# Substitutions in a minibinder against a MarR family regulator

Target, a MarR family transcriptional regulator from a Bacillota bacterium: MFGIRTIHEEVLSVNSHAKELVAEAELVLREIAGIIKRRGRDILIDYPVTPPQFSALLALRKLKNPTMTQLCEYLSLASSTVTDLVDRMERNEMVERIRDAEDRRIIRLKITKQGLKVVEAVVEQRRIYLTEVFEDIDGETLQDLLRLLTLLRGKMQQHQEKLKESETN

Starting binder, 71 residues: SALDELIEMVENNEVDEDTEEYFDDLVNELSKDELKELKEFVYEKYMGSDNKDKKYDEEQKQLVLSILFIF

Structure prediction before any mutation:
């Protein structure tokens, strides 16, 4: 037991620097995510959509004229909640209900030109923010930053796919 | 439970700039079913009533909705 404790302390000492780097990386990433979330929230205040409505507009673009059922599944919300959300967006002319061209019993949800303008304006404001943040960073440094962020995203996505594989099993 | 605490924070108007990180950390602990339940609760609270509340309620509303629905 005495010698085992000493060996354990040596192993912890060798690994302690890596643990410190990971701890600092977690903090930096959490703070960056918080800053981006708060900026996105502040930007959205100036537009005629609520956060659930904006989330739904993004979903409509991604899903391309989904049915109500498909939208409910994507947003992970109850049918009554999504119906109310869509009703409000339709009143604001952000979304319209259309009948499927081949089966008129099917109702699909389409983002309007006005809804699309709002989404594009909000996204543009997020890009303007980043332009300001990067204003005094030279092009070579910005390219390196993008390369490292792209690497990190790839590693996180790879890990997420591993988790999904273990969940399906 | 994290879900019970999150609901309590919202009901007591305890979500603000100072508690935002803690609230978000707890949200990340939720299962998918728990997150759906919280989203439903918050949506009903803020969007289910015609409430022209004070500025302070509107600021928590925007913050909580943004945390839950934008990300």
């Amino acid at each position: 037991m005495f010698g085992i404790r000493t060996i354990h302390e040596e192993v912890l000492s060798v690994n302690s620097h890596a643990k410190e780097l990971v701890a600092e990386a977690e903090l930096v990433l959490r703070e960056i995510a918080g800053i981006i979330k708060r900026r996105g929230r502040d930007i959205l205040i100036d537009y005629p959509v609520t956060p659930p409505q904006f989330s739904a507009l993004l979903a409509l673009r991604k899903l391309k004229n989904p049915t109500m059922t498909q939208l409910c599944e994507y947003l992970s919300l109850a049918s009554s909640t999504v119906t109310d959300l869509v009703d409000r967006m339709e009143r604001n002319e952000m979304v319209e209900r259309i009948r499927d061209a081949e089966d008129r019993r099917i109702i699909r949800l389409k983002i309007t030109k006005q809804g699309l303008k709002v989404v594009e304006a909000v996204v543009e404001q997020r890009r303007i923010y980043l332009t300001e943040v990067f204003e005094d960073i030279d092009g070579e440094t910005l390219q390196d930053l993008l390369r490292l962020l792209t690497l990190l995203r790839g590693k996180m996505q790879q890990h997420q796919e591993k988790l999904k594989e273990s969940e399906t099993n | 439970s994290a879900l019970d605490e999150l609901i309590e924070m919202v009901e007591n108007n305890e979500v603000d700039e100072d508690t935002e990180e803690y609230f978000d950390d707890l949200v990340n602990e939720l299962s998918k079913d728990e997150l759906k339940e919280l989203k439903e609760f918050v949506y009903e609270k803020y969007m289910g009533s015609d409430n022209k509340d004070k500025k302070y309620d509107e600021e928590q509303k925007q913050l909580v909705l943004s945390i839950l629905f934008i990300f």

The target site is mostly helical. It offers basic side chains (Arg30, Lys37, Arg38, Arg41), nonpolar surface around Pro51, Pro52 and Phe54, and a stretch from Ser76 to Arg88. Every structure and outcome here is computed, and nothing is measured. Each step alters the working design, the best binder so far.

## Step 1

Q: Binder Leu65, in helix 4, rests against target Pro51 and Pro52. Does binding get worse or better with Leu65Met?

A: Most likely neither, so Leu65 stays. Methionine reaches the same prolines, and its flexible, nonpolar chain probably covers them comparably.

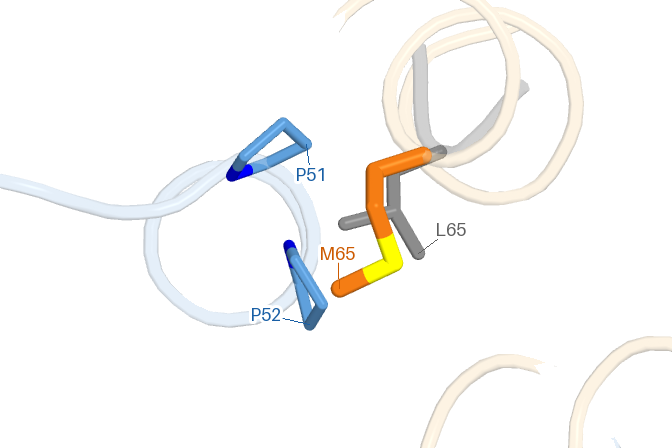
Leu65Met beside target Pro51 and Pro52, with the old side chain gray, the new one orange and target residues blue. These views use one predicted model apiece and draw its polar contacts as dashes; the text counts only contacts that most of the models share.

## Step 2

Q: In binder helix 3, Lys39 touches target Leu77, Glu40 hydrogen-bonds to Ala78 and Thr81, and Tyr43 to Asp84 and Leu85. Lys39Thr + Glu40Ile + Tyr43His: good idea or bad idea?

A: Bad idea; predicted binding drops sharply, and the set is discarded. No reliable binding arrangement emerges. Disrupted hydrogen bonds are a plausible cause, but this step cannot apportion blame.

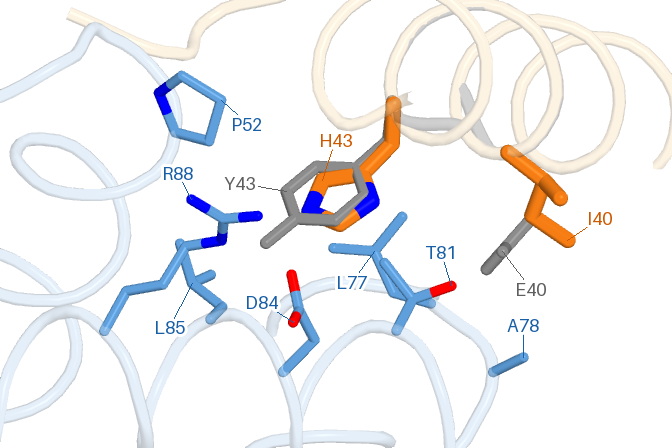
Tyr43His and Glu40Ile, laid onto the earlier pose, near target Ala78, Thr81, Asp84 and Leu85.

## Step 3

Q: Binder Glu21, in helix 2, forms a salt bridge with target Arg30. Is Glu21Asp an upgrade or a downgrade?

A: A sideways move in the model, so Glu21 stays. The shorter aspartate pairs with target Arg38 instead, apparently an even trade.

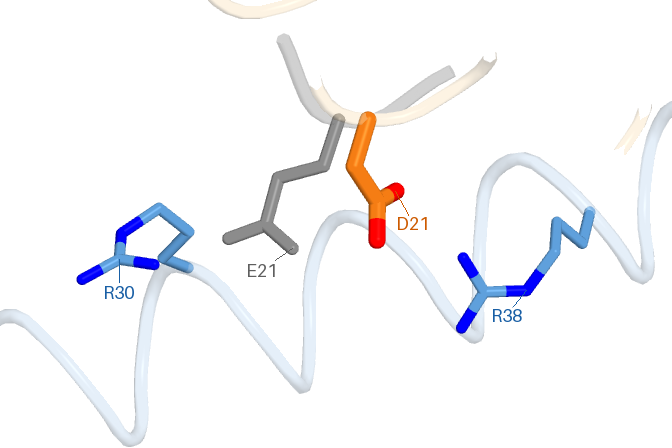
Glu21Asp with target Arg30 and Arg38.

## Step 4

Q: Binder Gln62, in helix 4, lies against target Arg41, Ile45 and Pro51. Does Gln62Leu weaken or strengthen binding?

A: Most likely neither, and it is not adopted. Leucine meets the same residues, suggesting that the amide is dispensable.

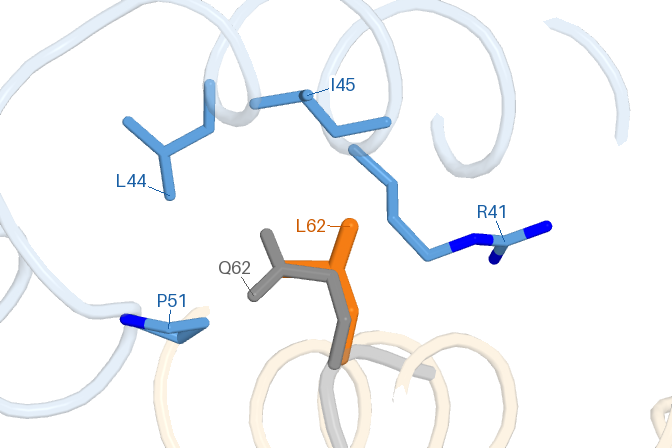
Gln62Leu among target Arg41, Leu44, Ile45 and Pro51.

## Step 5

Q: Binder Leu65 still covers target Pro51 and Pro52. Leu65Ile: good idea or bad idea?

A: Bad idea; predicted binding falls steeply, so Leu65 stays. Isoleucine reaches both prolines, but binder Gln62 loses target Pro51 and binder Leu63 loses target Arg41. Since methionine is tolerated, branching next to the backbone may be what unsettles the helix's fit.

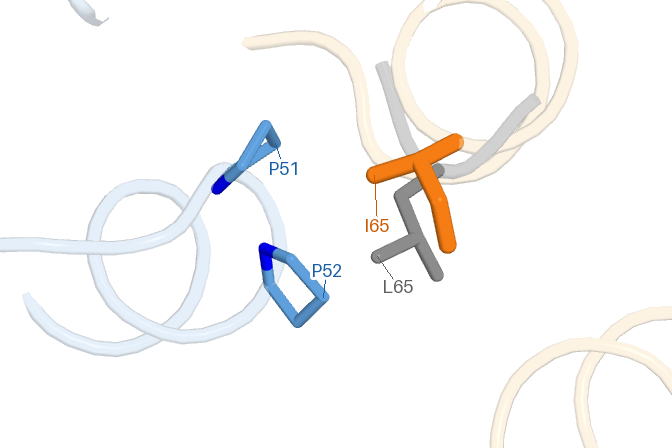
Leu65Ile beside target Pro51 and Pro52.

## Step 6

Q: Binder Gln62 and Leu65 both touch target Pro51. Phe69, in the binder's terminal loop, contacts target Pro52 and Leu77, and its backbone hydrogen-bonds to Ser55. Is Gln62Asn + Leu65Glu + Phe69Tyr an upgrade or a downgrade?

A: A predicted downgrade, and it is dropped. Asn62 keeps only target Arg41, Glu65 only Pro51, and Tyr69 exchanges Leu77 for Pro51. Added polarity probably suits this nonpolar surface poorly, though no substitution is isolated.

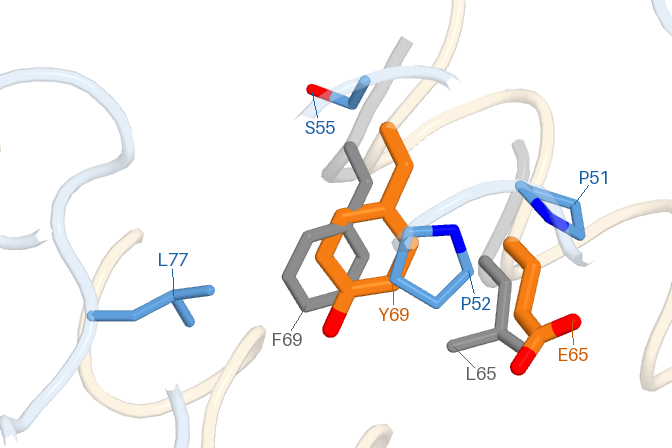
Phe69Tyr and Leu65Glu with target Pro51, Pro52, Ser55 and Leu77.

## Step 7

Q: Binder Tyr43 nestles among target Pro52, Thr81, Asp84 and Leu85, hydrogen-bonding to Asp84 and the Leu85 backbone. Does binding get worse or better with Tyr43His alone?

A: Much worse, most likely, so Tyr43 stays. The model cannot place the binder with confidence. Histidine probably lacks the reach to replace tyrosine's ring and hydroxyl, and this substitution alone could account for step 2.

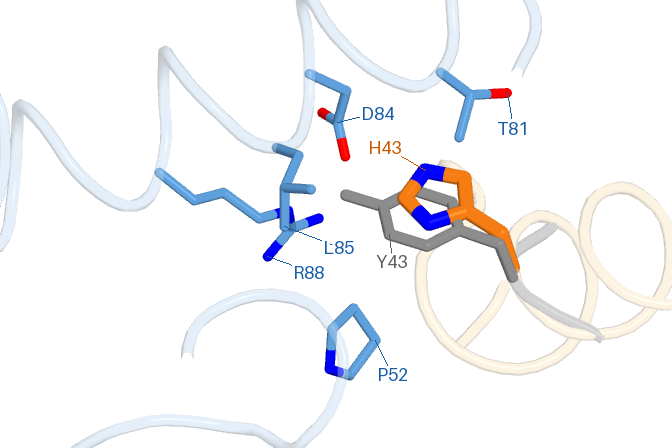
Tyr43His, laid onto the earlier pose, near target Pro52, Thr81, Asp84 and Leu85.

## Step 8

Q: Binder Asp24 forms a salt bridge with target Lys37, which the terminal Phe71 also touches, while binder Leu63 leans on target Arg41. Asp24Asn + Leu63Gln + Phe71Tyr: good idea or bad idea?

A: Neither, really; predicted binding holds steady, and the set is not kept. Asn24 only grazes target Lys37, Gln63 retains Arg41, and Tyr71 adds a hydrogen bond to Arg126. The loss and gain may cancel.

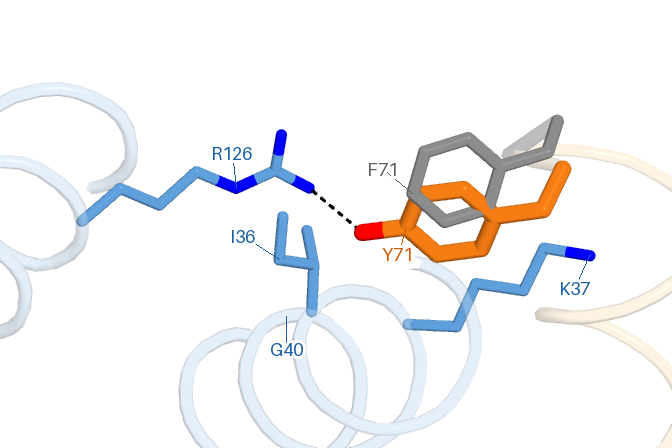
Phe71Tyr near target Lys37, Gly40 and Arg126.

## Step 9

Q: Binder Phe69 lays its ring against target Pro52 and Leu77. Is Phe69Glu an upgrade or a downgrade?

A: A large predicted downgrade, so Phe69 stays. The complex has no dependable pose, probably because a charged carboxylate is costly to bury against proline and leucine.

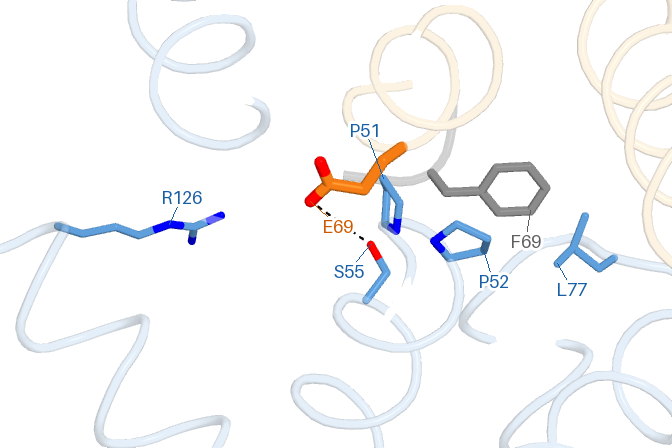
Phe69Glu with target Pro51, Pro52, Ser55 and Leu77.

## Step 10

Q: Binder Ala2, in helix 1, has no lasting target contact. Met47, in helix 3, touches target Thr50 and bonds through its backbone to Arg88, while Ile70, in the loop, meets target Pro51 and Phe54. Does binding get worse or better with Ala2Ile + Met47Phe + Ile70Pro?

A: Better, most likely, and this becomes the working design. Ile2 stays clear of the target, Phe47 keeps methionine's contacts, and Pro70 brushes target Ser55. Binder Phe71 moves from target Lys37 to Leu44 and Phe54, gaining a backbone hydrogen bond to Arg126, while binder Phe69 loses its bond to target Ser55. Proline may steer the tail into a better fit, but credit cannot be assigned individually.

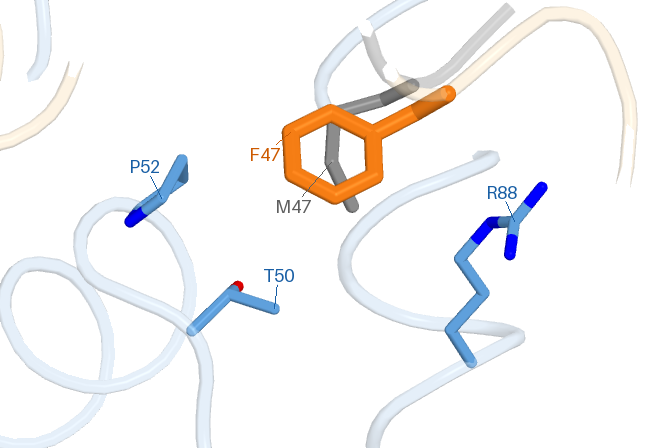
Met47Phe beside target Thr50, Pro52 and Arg88.

## Step 11

Q: Binder Leu63, in helix 4, leans on target Arg41. Leu63Ile: good idea or bad idea?

A: Good idea; predicted affinity rises, and Ile63 joins the working design. It keeps that contact, and binder Ser66 gains a hydrogen bond to target Arg41. The new shape may seat the arginine more favorably.

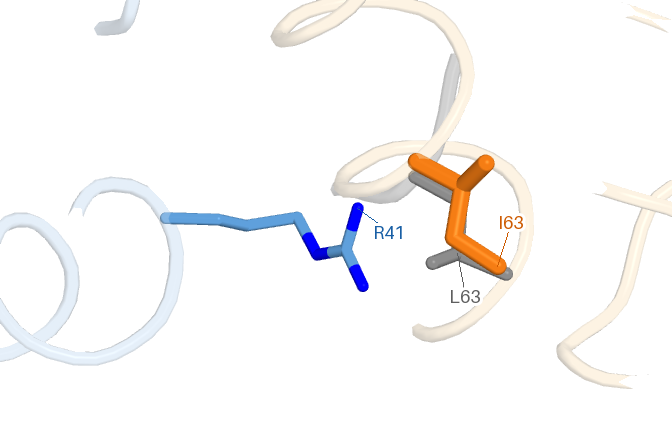
Leu63Ile against target Arg41.

## Step 12

Q: Binder Glu40 hydrogen-bonds to target Thr81 and the Ala78 backbone. Is Glu40Ser an upgrade or a downgrade?

A: A predicted downgrade, so Glu40 stays. Serine scarcely reaches either partner and seems too short to preserve the bonds. The binder's tail also loses contacts with target Ser55 and Pro51.

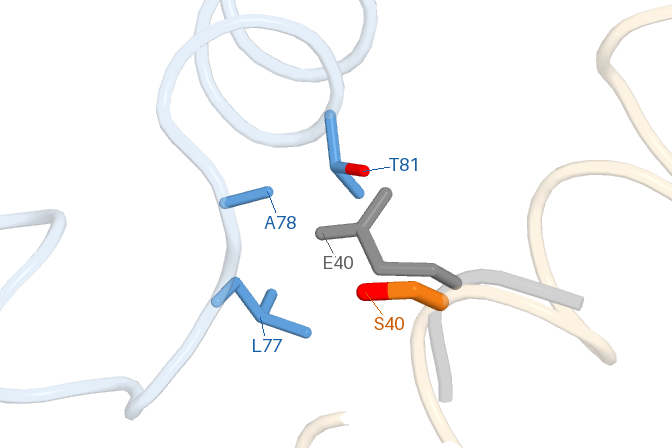
Glu40Ser near target Leu77, Ala78 and Thr81.

## Step 13

Q: Binder Ile63 and Ser66 adjoin target Arg41, and binder Phe69 touches target Pro51, Pro52 and Leu77. Does binding get worse or better with Ile63Leu + Ser66Arg + Phe69Met?

A: Far worse, most likely, and the set is rejected. No trustworthy pose is found. Undoing step 11, placing arginine beside arginine and removing an aromatic ring could each contribute.

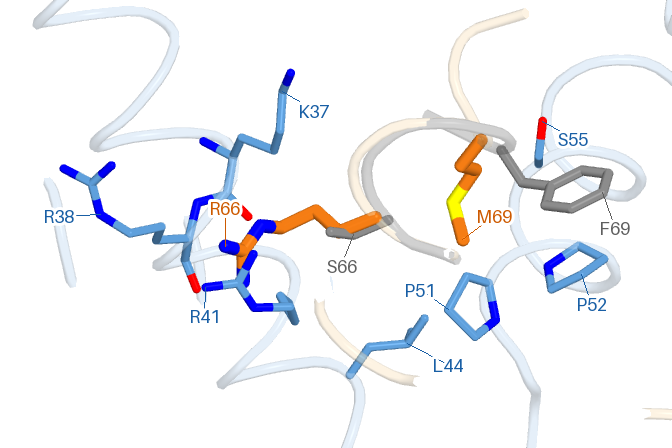
Phe69Met and Ser66Arg, laid onto the earlier pose, near target Arg41, Pro51 and Pro52.

## Step 14

Q: Binder Gln62 now touches only target Arg41. Gln62Met: good idea or bad idea?

A: Good idea; predicted affinity rises, and Met62 enters the working design. It spans target Arg41 and Pro51, although binder Ser66 loses its hydrogen bond. Leucine brought no gain in the earlier design, so methionine's reach, or the changed surroundings, may matter more than nonpolarity alone.

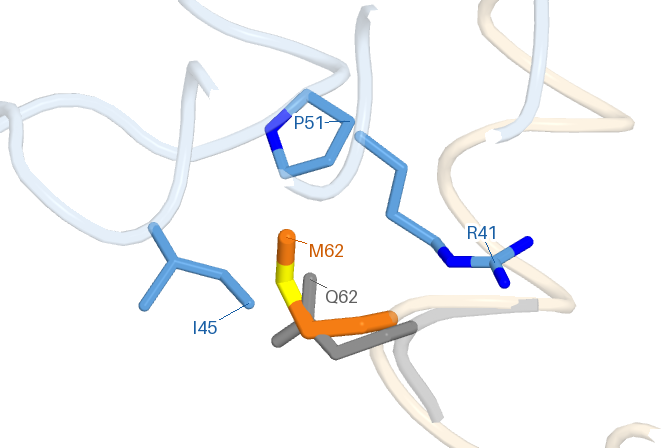
Gln62Met with target Arg41, Ile45 and Pro51.

## Step 15

Q: Binder Phe69 sits against target Pro52 and Leu77. Is Phe69Asn an upgrade or a downgrade?

A: A severe downgrade in the model, so Phe69 stays. Asparagine touches target Pro51 and Pro52 but misses Leu77. As it is uncharged, losing the large nonpolar ring seems harmful in itself.

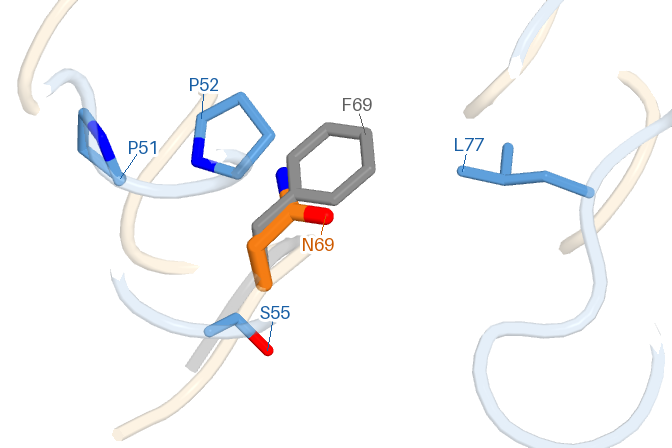
Phe69Asn with target Pro51, Pro52, Ser55 and Leu77.

## Step 16

Q: Binder Phe71 fits against target Gly40, Leu44, Pro51 and Phe54, with a backbone hydrogen bond to Arg126. Does binding get worse or better with Phe71His?

A: Much worse, most likely, so Phe71 stays. Histidine holds no stable contact with the target. Its smaller, more polar ring probably suits this nonpolar pocket badly.

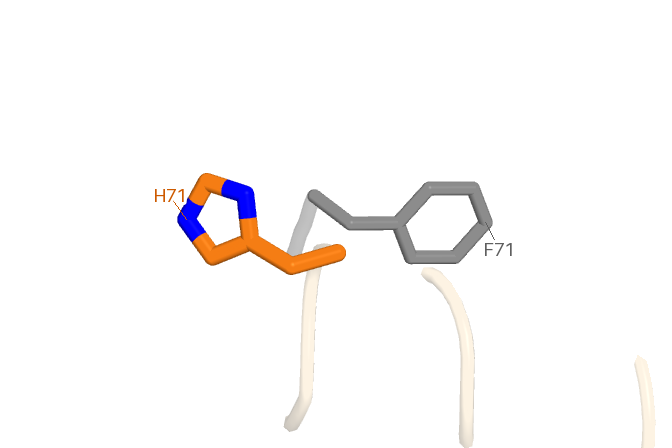
Phe71His, with the old binder laid onto the new pose and no target residue close enough to draw.

## Step 17

Q: Binder Lys36, in helix 3, touches target Ser76 and Leu77; binder Ser66 meets target Arg41; and binder Phe69 meets target Pro52 and Leu77. Lys36Tyr + Ser66His + Phe69Glu: good idea or bad idea?

A: Bad idea; predicted binding drops sharply, and the set is discarded. The binder's placement becomes uncertain. Phe69Glu did this alone in step 9, so little can be inferred about the other two.

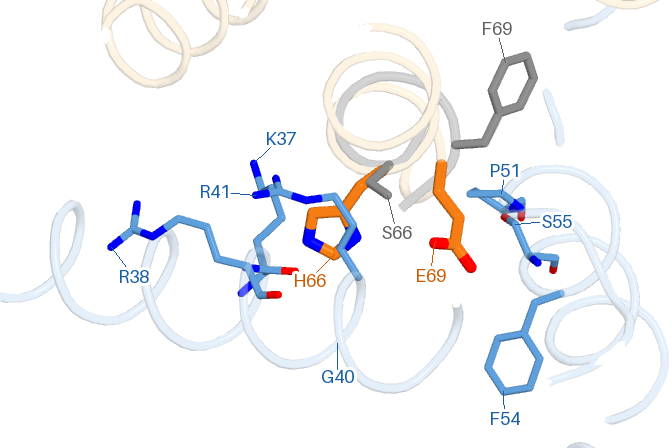
Phe69Glu and Ser66His, laid onto the earlier pose, near target Arg41, Pro51 and Ser55.

## The final design

The best design comes from step 14 and carries Ala2Ile + Met47Phe + Gln62Met + Leu63Ile + Ile70Pro. It is predicted to bind far better than the start, with a confidently modelled interface.

Final binder: SILDELIEMVENNEVDEDTEEYFDDLVNELSKDELKELKEFVYEKYFGSDNKDKKYDEEQKMIVLSILFPF

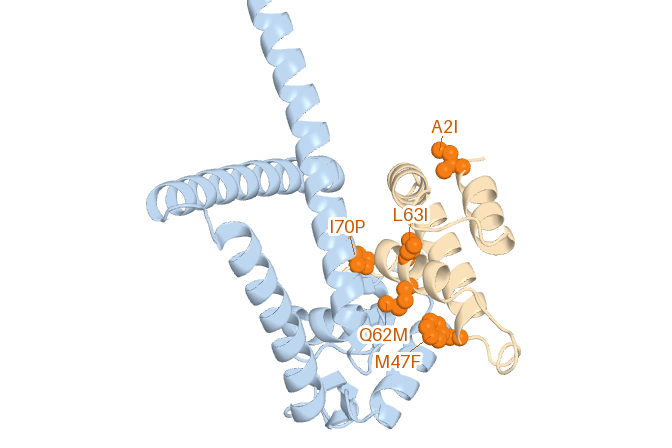
The final complex, with the target pale blue, the binder pale orange and side chains that differ from the start as orange spheres.

## What this target wants

The predictions favor large, nonpolar rings in the binder's tail: Phe69 against target Pro52 and Leu77, and Phe71 against target Leu44, Pro51 and Phe54. In helix 3, they favor long hydrogen-bonding side chains, with Tyr43 reaching target Asp84 and Leu85, and Glu40 reaching target Ala78 and Thr81.

In helix 4, the models prefer Met62 and Ile63 beside target Arg41, and leucine or methionine at 65 over the target's prolines. Binder Phe47 and Pro70 belong to an improved combination, though their separate worth is unknown. The acidic residues of helix 2 complement the target's basic patch and appear to tolerate some change.

The predictions argue against glutamate or asparagine at binder position 69, histidine at 43 or 71, serine at 40 and isoleucine at 65. Combinations placing bulky residues at 66 also fare badly, but always alongside the loss of Phe69.